Client: The target is a HEAT repeat domain-containing protein from Psychrobacter, possibly just one domain of it: MTSTDKLAQKRKLLEQQSEKIKALADNEAQSSLKCIHLLSVAGGATSETYTAIERRIIEDQDPDGAYHLALMAQSTSDLPVDARQLIELVVTKGNNTQLLSLLKNLPVPPVEMIKQKVVESGDAASIAEMVGYLNANPEGIGSHSILGSGQKERIVPLSEG

The starting design is a 63-residue minibinder: SEAREEAFERLRRLVEFHRLMMRADPANAEALTRVAREVVREILEEAGIEDIEEVYRRVMREV

Where do they meet?

Consultant: The binder's first two helices lie against a helical stretch of the target that includes Leu33, Lys34, His37 and Val41. The loop between them reaches the target's Asp64, Tyr67, His68 and Gln98. All structures and binding outcomes here are computed, not measured.

Client: Take the starting design as the parent, to be replaced whenever a mutant beats it. What happens with valine 35 to alanine?

Consultant: The modelled interface improves. In the binder's second helix, Val35 rests against the target's Leu33, Lys34 and His37, and alanine keeps the first two contacts. The binder's Phe17 loses contact with target His37 and Met72, but its His18 gains a hydrogen bond to His37, and its Met21 and Leu32 reach target Ile36 and His68. The smaller side chain probably lets the helices settle more snugly. This mutant becomes the parent.

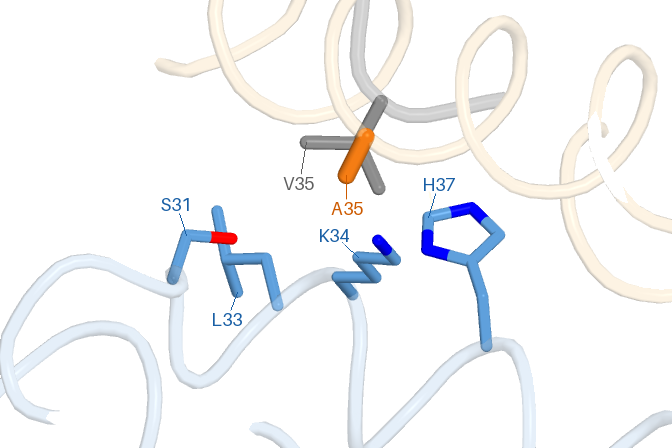
Valine 35 to alanine beside target Leu33, Lys34 and His37, with the old side chain gray, the new one orange and target residues blue. Each close-up shows one of several predicted models, with close polar atoms joined by dashes; the text follows the consensus of the predictions, so the two can differ.

Client: What about glutamate 5 to arginine with valine 40 to threonine?

Consultant: The pair is computed to be favorable, and both substitutions pass into the parent. Neither position, in the first and second helices respectively, touches the target steadily before or after. Binder Ala35 takes up a contact with target His37 while binder Ala36 loses one. That hardly explains the gain, and neither substitution can be credited alone.

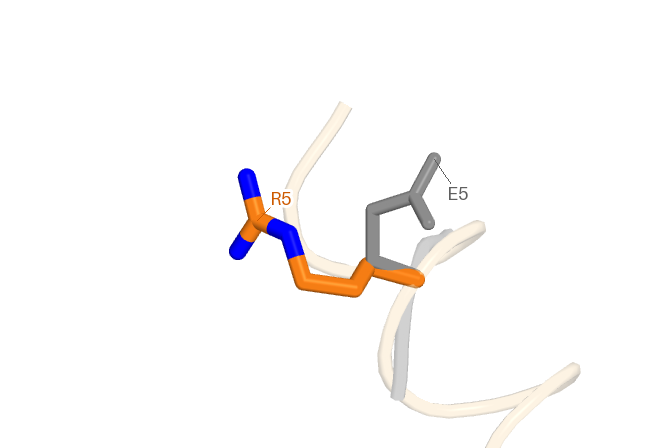
Glutamate 5 to arginine, with no target residue near enough to draw.

Client: And alanine 24 to asparagine?

Consultant: The modelled interface holds level, so the parent stays. This residue ends the first helix and hydrogen-bonds to target Tyr67 through its backbone, which asparagine does equally well. An added contact with target Leu71 brings no evident benefit.

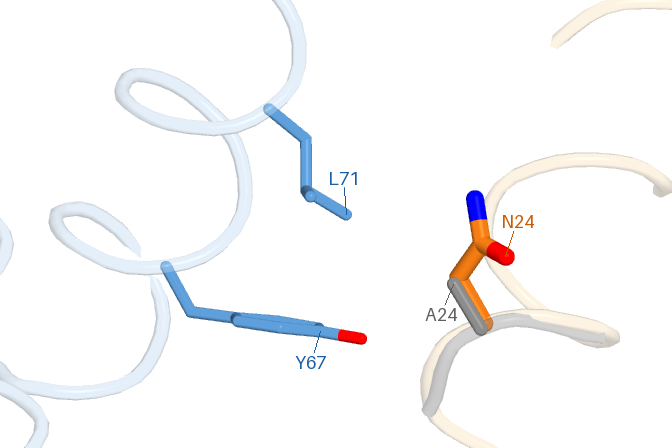
Alanine 24 to asparagine near target Tyr67 and Leu71.

Client: Suppose we combine methionine 21 to serine with alanine 24 to glutamate.

Consultant: The modelled interface deteriorates sharply. From the first helix, Met21 spans the target's Ile36, His37 and His68, whereas serine only grazes His68. Binder His18 also loses its hold on His37. Glu24 keeps the backbone bond to target Tyr67 and adds a contact with Leu71. I suspect the lost methionine packing, though the new charge could contribute.

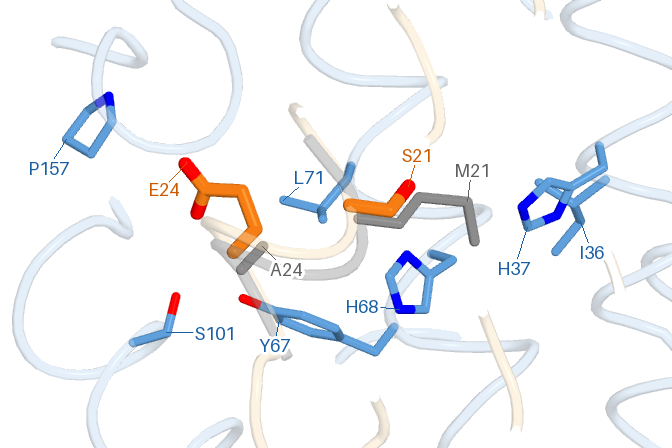
Methionine 21 to serine and alanine 24 to glutamate, with target Ile36, His37, Tyr67, His68 and Leu71.

Client: How does methionine 22 to valine fare?

Consultant: It is computed to be neutral, and the parent keeps methionine. Although it follows Met21 in the helix, this position makes no steady target contact with either side chain.

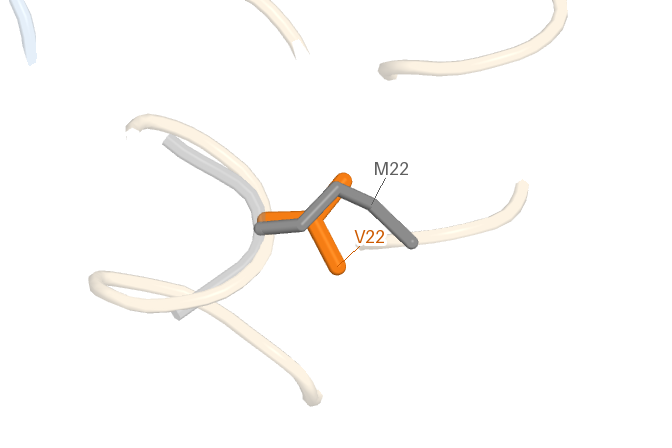
Methionine 22 to valine, with no target residue close enough to show.

Client: What of alanine 35 to valine with threonine 40 to valine?

Consultant: Restoring these two starting residues is computed to be unfavorable. Val35 touches the same three target residues as alanine, and position 40 still has no steady contact. However, packing is lost between binder His18 and target His37, binder Met21 and target Ile36, and binder Glu38 and target Lys34. That fits valine propping the surfaces apart, although position 40 may share the responsibility.

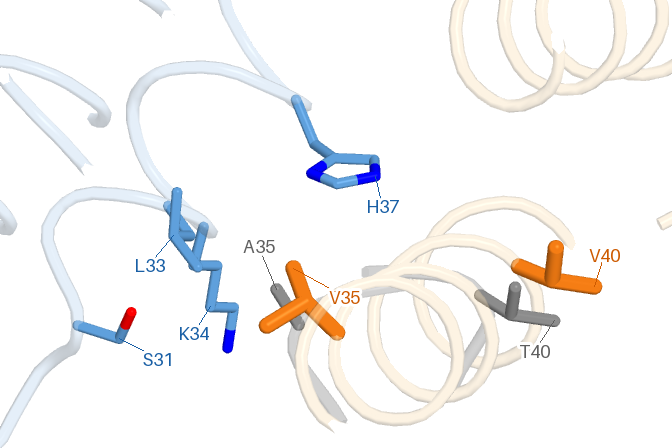
Alanine 35 to valine and threonine 40 to valine, with target Leu33, Lys34 and His37.

Client: And methionine 21 to alanine with valine 59 to glutamate?

Consultant: Here the modelled interface deteriorates. Like serine, alanine at 21 scarcely reaches target His68 and gives up Ile36 and His37, and binder His18 again loses its hydrogen bond. Position 59, in the third helix, has no steady target contact either way. Two mutants now suggest that position 21 needs a long nonpolar side chain, though neither isolates it.

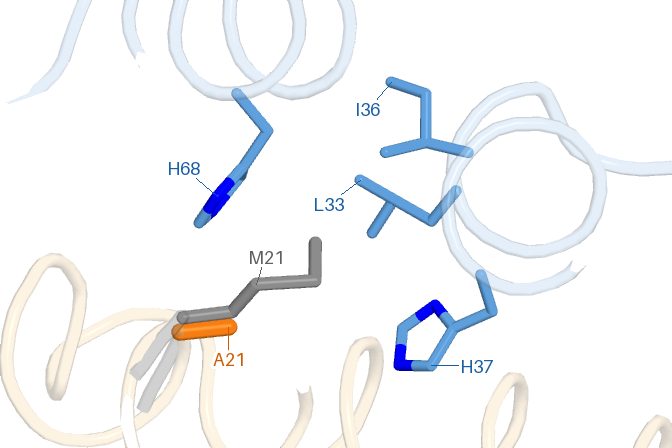
Methionine 21 to alanine near target Leu33, Ile36, His37 and His68.

Client: What does glutamate 42 to alanine do alongside glutamate 46 to aspartate?

Consultant: Together they are computed to be strongly unfavorable. These second-helix glutamates form salt bridges with target Lys34 and Lys20, respectively. Alanine abolishes the first bridge, while aspartate preserves the second. The missing charge at 42 is the likelier cause, but the shorter reach at 46 may also matter.

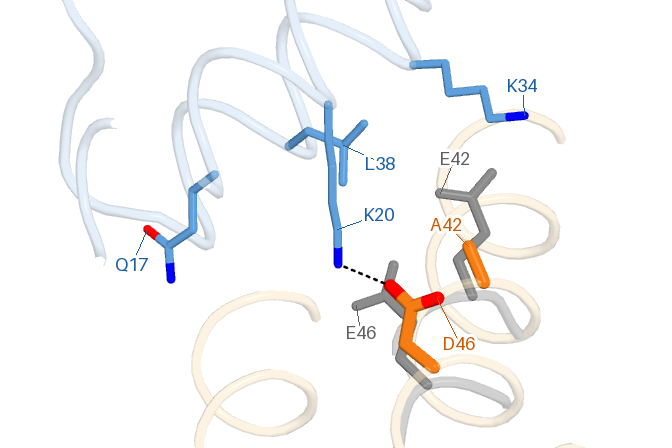
Glutamate 42 to alanine and glutamate 46 to aspartate, with target Lys20, Lys34 and Leu38.

Client: How about leucine 32 to arginine?

Consultant: The modelled interface deteriorates badly. Early in the second helix, Leu32 nestles against the target's Leu33, His37 and His68. Arginine keeps both histidines but loses Leu33. Binder His18 also parts from His37, and binder Met21 from target Ile36. A long, charged side chain seems poorly suited to this closely packed spot.

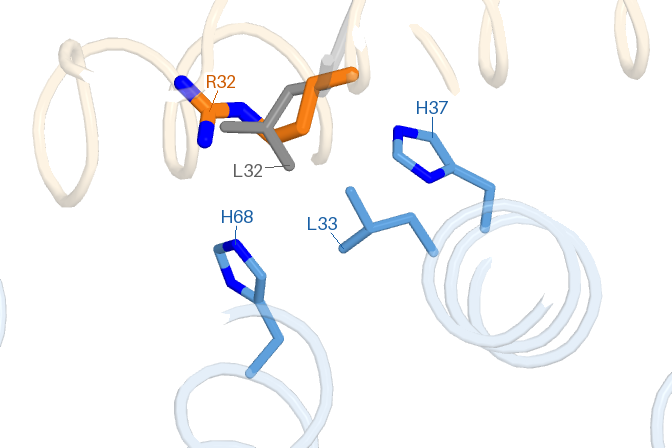
Leucine 32 to arginine among target Leu33, His37 and His68.

Client: And histidine 18 to tyrosine?

Consultant: That is computed to be highly unfavorable. From the first helix, His18 both touches target His37 and hydrogen-bonds to it. Tyrosine keeps the contact without the bond, and binder Met21 slips off target Ile36. Its hydroxyl lies farther out than histidine's ring nitrogens, so it probably cannot reproduce the geometry.

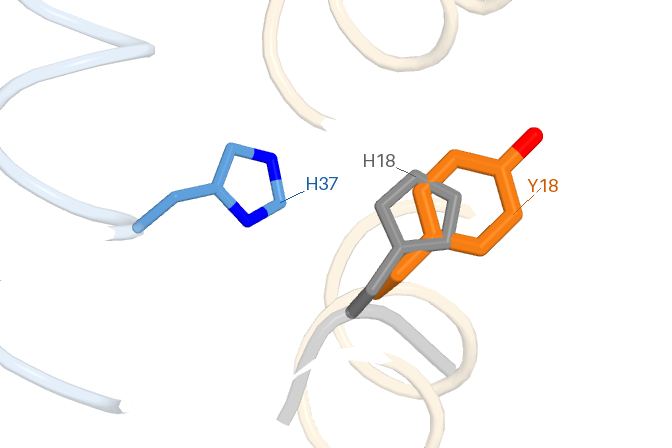
Histidine 18 to tyrosine beside target His37.

Client: What follows from phenylalanine 17 to glutamine?

Consultant: The modelled interface deteriorates markedly. The binder's Phe17, in the first helix, lies against target Ser40. Glutamine touches both Ser40 and His37, but the binder's Leu14 and Ala35 lose contact with His37, and its His18 loses the hydrogen bond. The bulky nonpolar ring may help hold those neighbors in place.

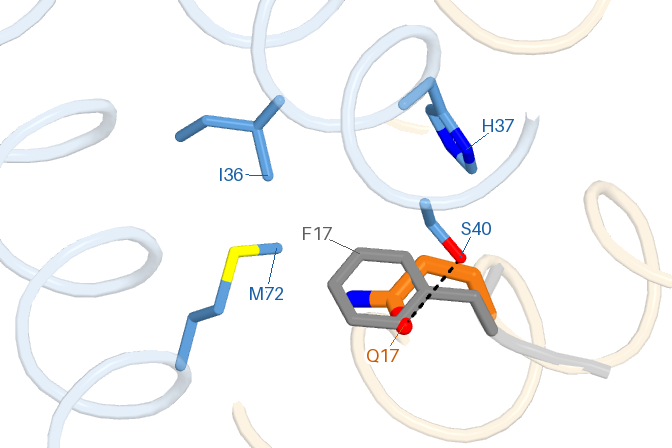
Phenylalanine 17 to glutamine, with target Ile36, His37, Ser40 and Met72.

Client: What if we change alanine 35 to arginine?

Consultant: By a wide margin, it is computed to be unfavorable. Arginine still touches target Lys34 and His37 but loses Leu33, and binder His18 no longer nestles against His37. As with valine, extra bulk appears to fit poorly, and a positive charge beside Lys34 may add to the cost.

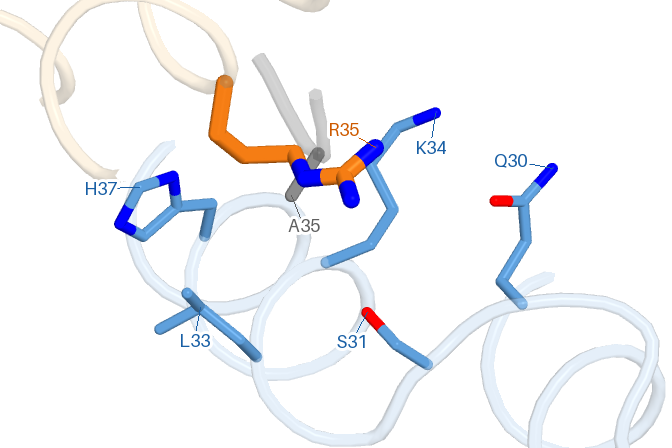
Alanine 35 to arginine near target Leu33, Lys34 and His37.

Client: And arginine 10 to tryptophan with proline 26 to threonine?

Consultant: The modelled interface deteriorates severely, and the binder's placement becomes too uncertain to describe new contacts. In the parent, first-helix Arg10 hydrogen-bonds to target Gln17 and leans on Val41, while Pro26 in the loop touches target Thr97. Losing arginine's polar reach or proline's stiffness could each be responsible.

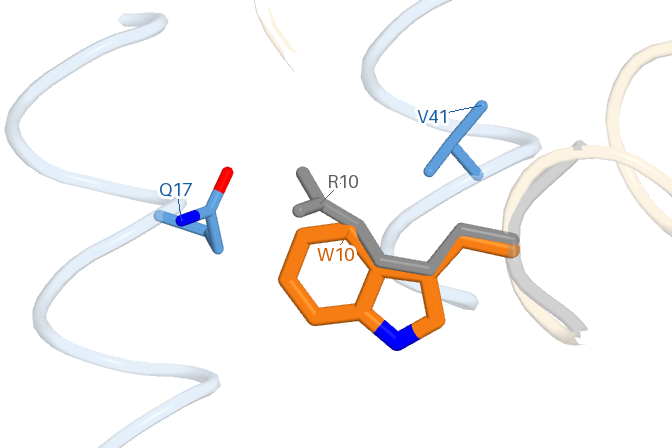
Arginine 10 to tryptophan near target Gln17 and Val41, with the mutant laid onto the parent's pose.

Client: How does isoleucine 43 to tryptophan come out?

Consultant: It is computed to be very unfavorable. Both side chains reach target Val41 from the second helix. With tryptophan, binder Val39 gains a contact with target Lys34, but binder Arg10 loses Val41 and binder Ala35 loses target His37. The large ring probably crowds its neighbors.

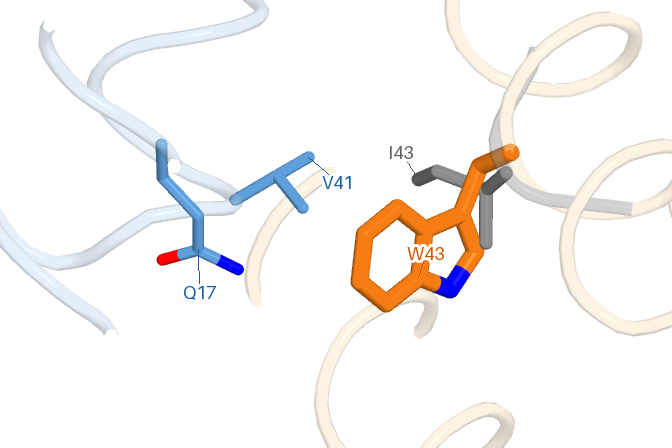
Isoleucine 43 to tryptophan beside target Gln17 and Val41.

Client: What about glutamate 42 to arginine?

Consultant: The modelled interface deteriorates steeply. The salt bridge to target Lys34 gives way to two positive charges close together, and binder Arg10 loses contact with target Val41. With the earlier alanine mutant, this suggests that position 42 needs a negative charge.

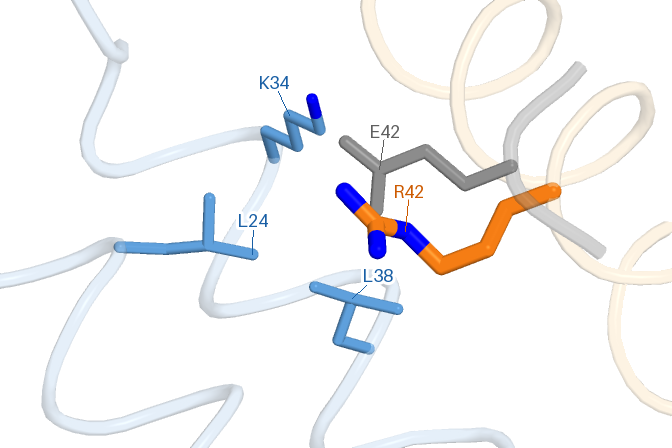
Glutamate 42 to arginine near target Leu24, Lys34 and Leu38.

Client: And alanine 31 to valine?

Consultant: This substitution is computed to be strongly unfavorable. Near the start of the second helix, Ala31 just brushes target Leu33, while valine makes fuller contact. The contacts do not explain the loss. Valine's branched side chain may be too bulky here, or less suited to the helix.

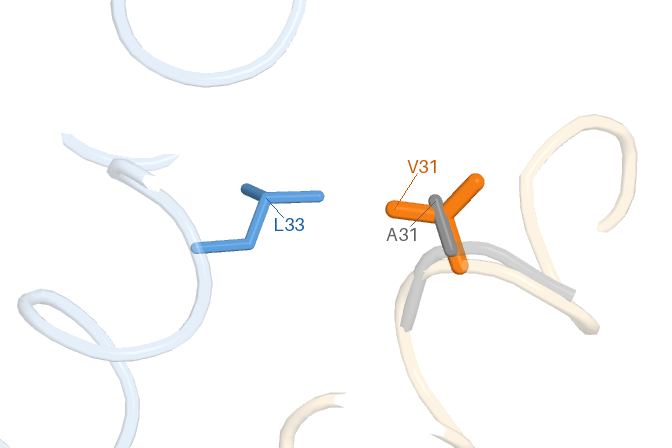
Alanine 31 to valine beside target Leu33.

Client: Suppose we pair arginine 10 to threonine with histidine 18 to alanine.

Consultant: The modelled interface deteriorates greatly, and no reliable bound arrangement emerges. The pair removes the side chains that hydrogen-bond to target Gln17 and His37, and both replacements are much shorter. The tyrosine mutant shows that position 18 is sensitive, but the contribution of Arg10 remains unresolved.

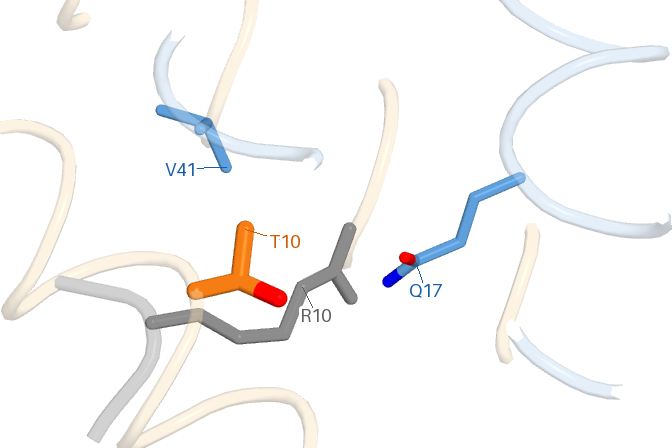
Arginine 10 to threonine near target Gln17 and Val41.

Client: What happens with phenylalanine 17 to tyrosine and aspartate 25 to tyrosine?

Consultant: The combination is computed to be heavily unfavorable. Tyr17 keeps the contact with target Ser40. In the loop, Asp25 hydrogen-bonds to the target's His68, Asn95 and Gln98, despite lying near the like-charged Asp64. Tyr25 rests on target Tyr67, His68 and Leu71 but makes none of those bonds. Binder Asn28 loses its bond to Asp64, while binder Ala24 gains a backbone bond to target Asn105. The disrupted polar network is the likelier cause, though the hydroxyl at 17 is not cleared.

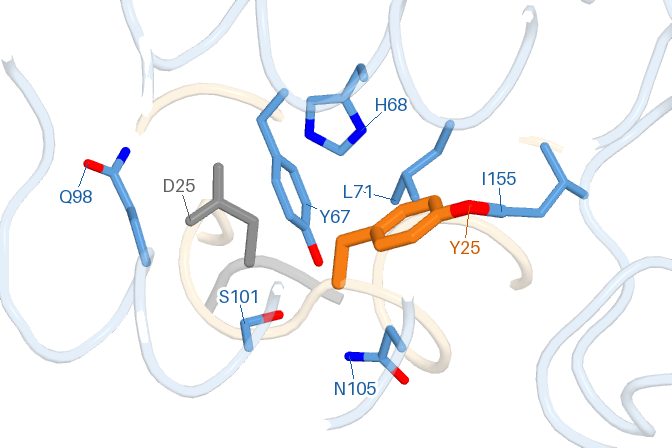
Aspartate 25 to tyrosine, with target Tyr67, His68, Leu71, Gln98 and Asn105.

Client: Which design is best overall?

Consultant: The parent carrying valine 35 to alanine, glutamate 5 to arginine and valine 40 to threonine. Its modelled interface improves greatly on the start and is predicted with confidence: SEARREAFERLRRLVEFHRLMMRADPANAEALTRAAREVTREILEEAGIEDIEEVYRRVMREV

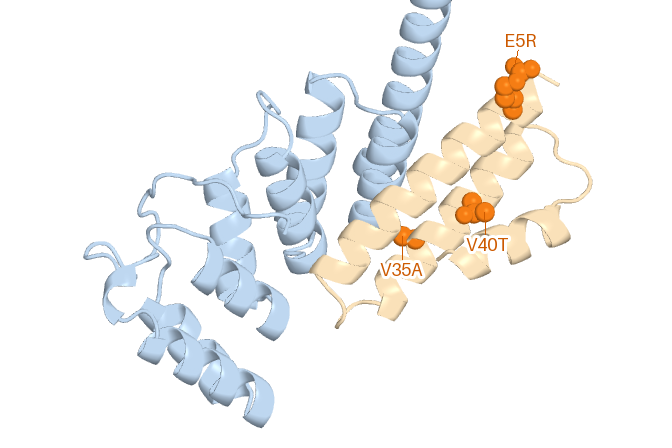
The whole final complex, with the target pale blue, the binder pale orange and side chains that differ from the start as orange spheres.

Client: So what does this target want from a binder?

Consultant: The predictions favor a close fit around the target's His37 and Leu33. On the binder, that means histidine at 18 for its hydrogen bond, phenylalanine at 17, leucine at 32, small alanines at 31 and 35, and probably a long nonpolar methionine at 21. Against target Val41, they prefer isoleucine at 43 to tryptophan.

Around that core, they favor glutamate at 42 facing target Lys34. Binder Arg10, Asp25 and Glu46 also look worth keeping for their polar contacts, though each changes only in paired mutants. Positions 22 and 24 tolerate valine and asparagine, respectively.

The predictions weigh against added bulk at 31, 35 and 43, positive charge at 32 or beside target Lys34, and swaps that keep packing at the expense of hydrogen bonds.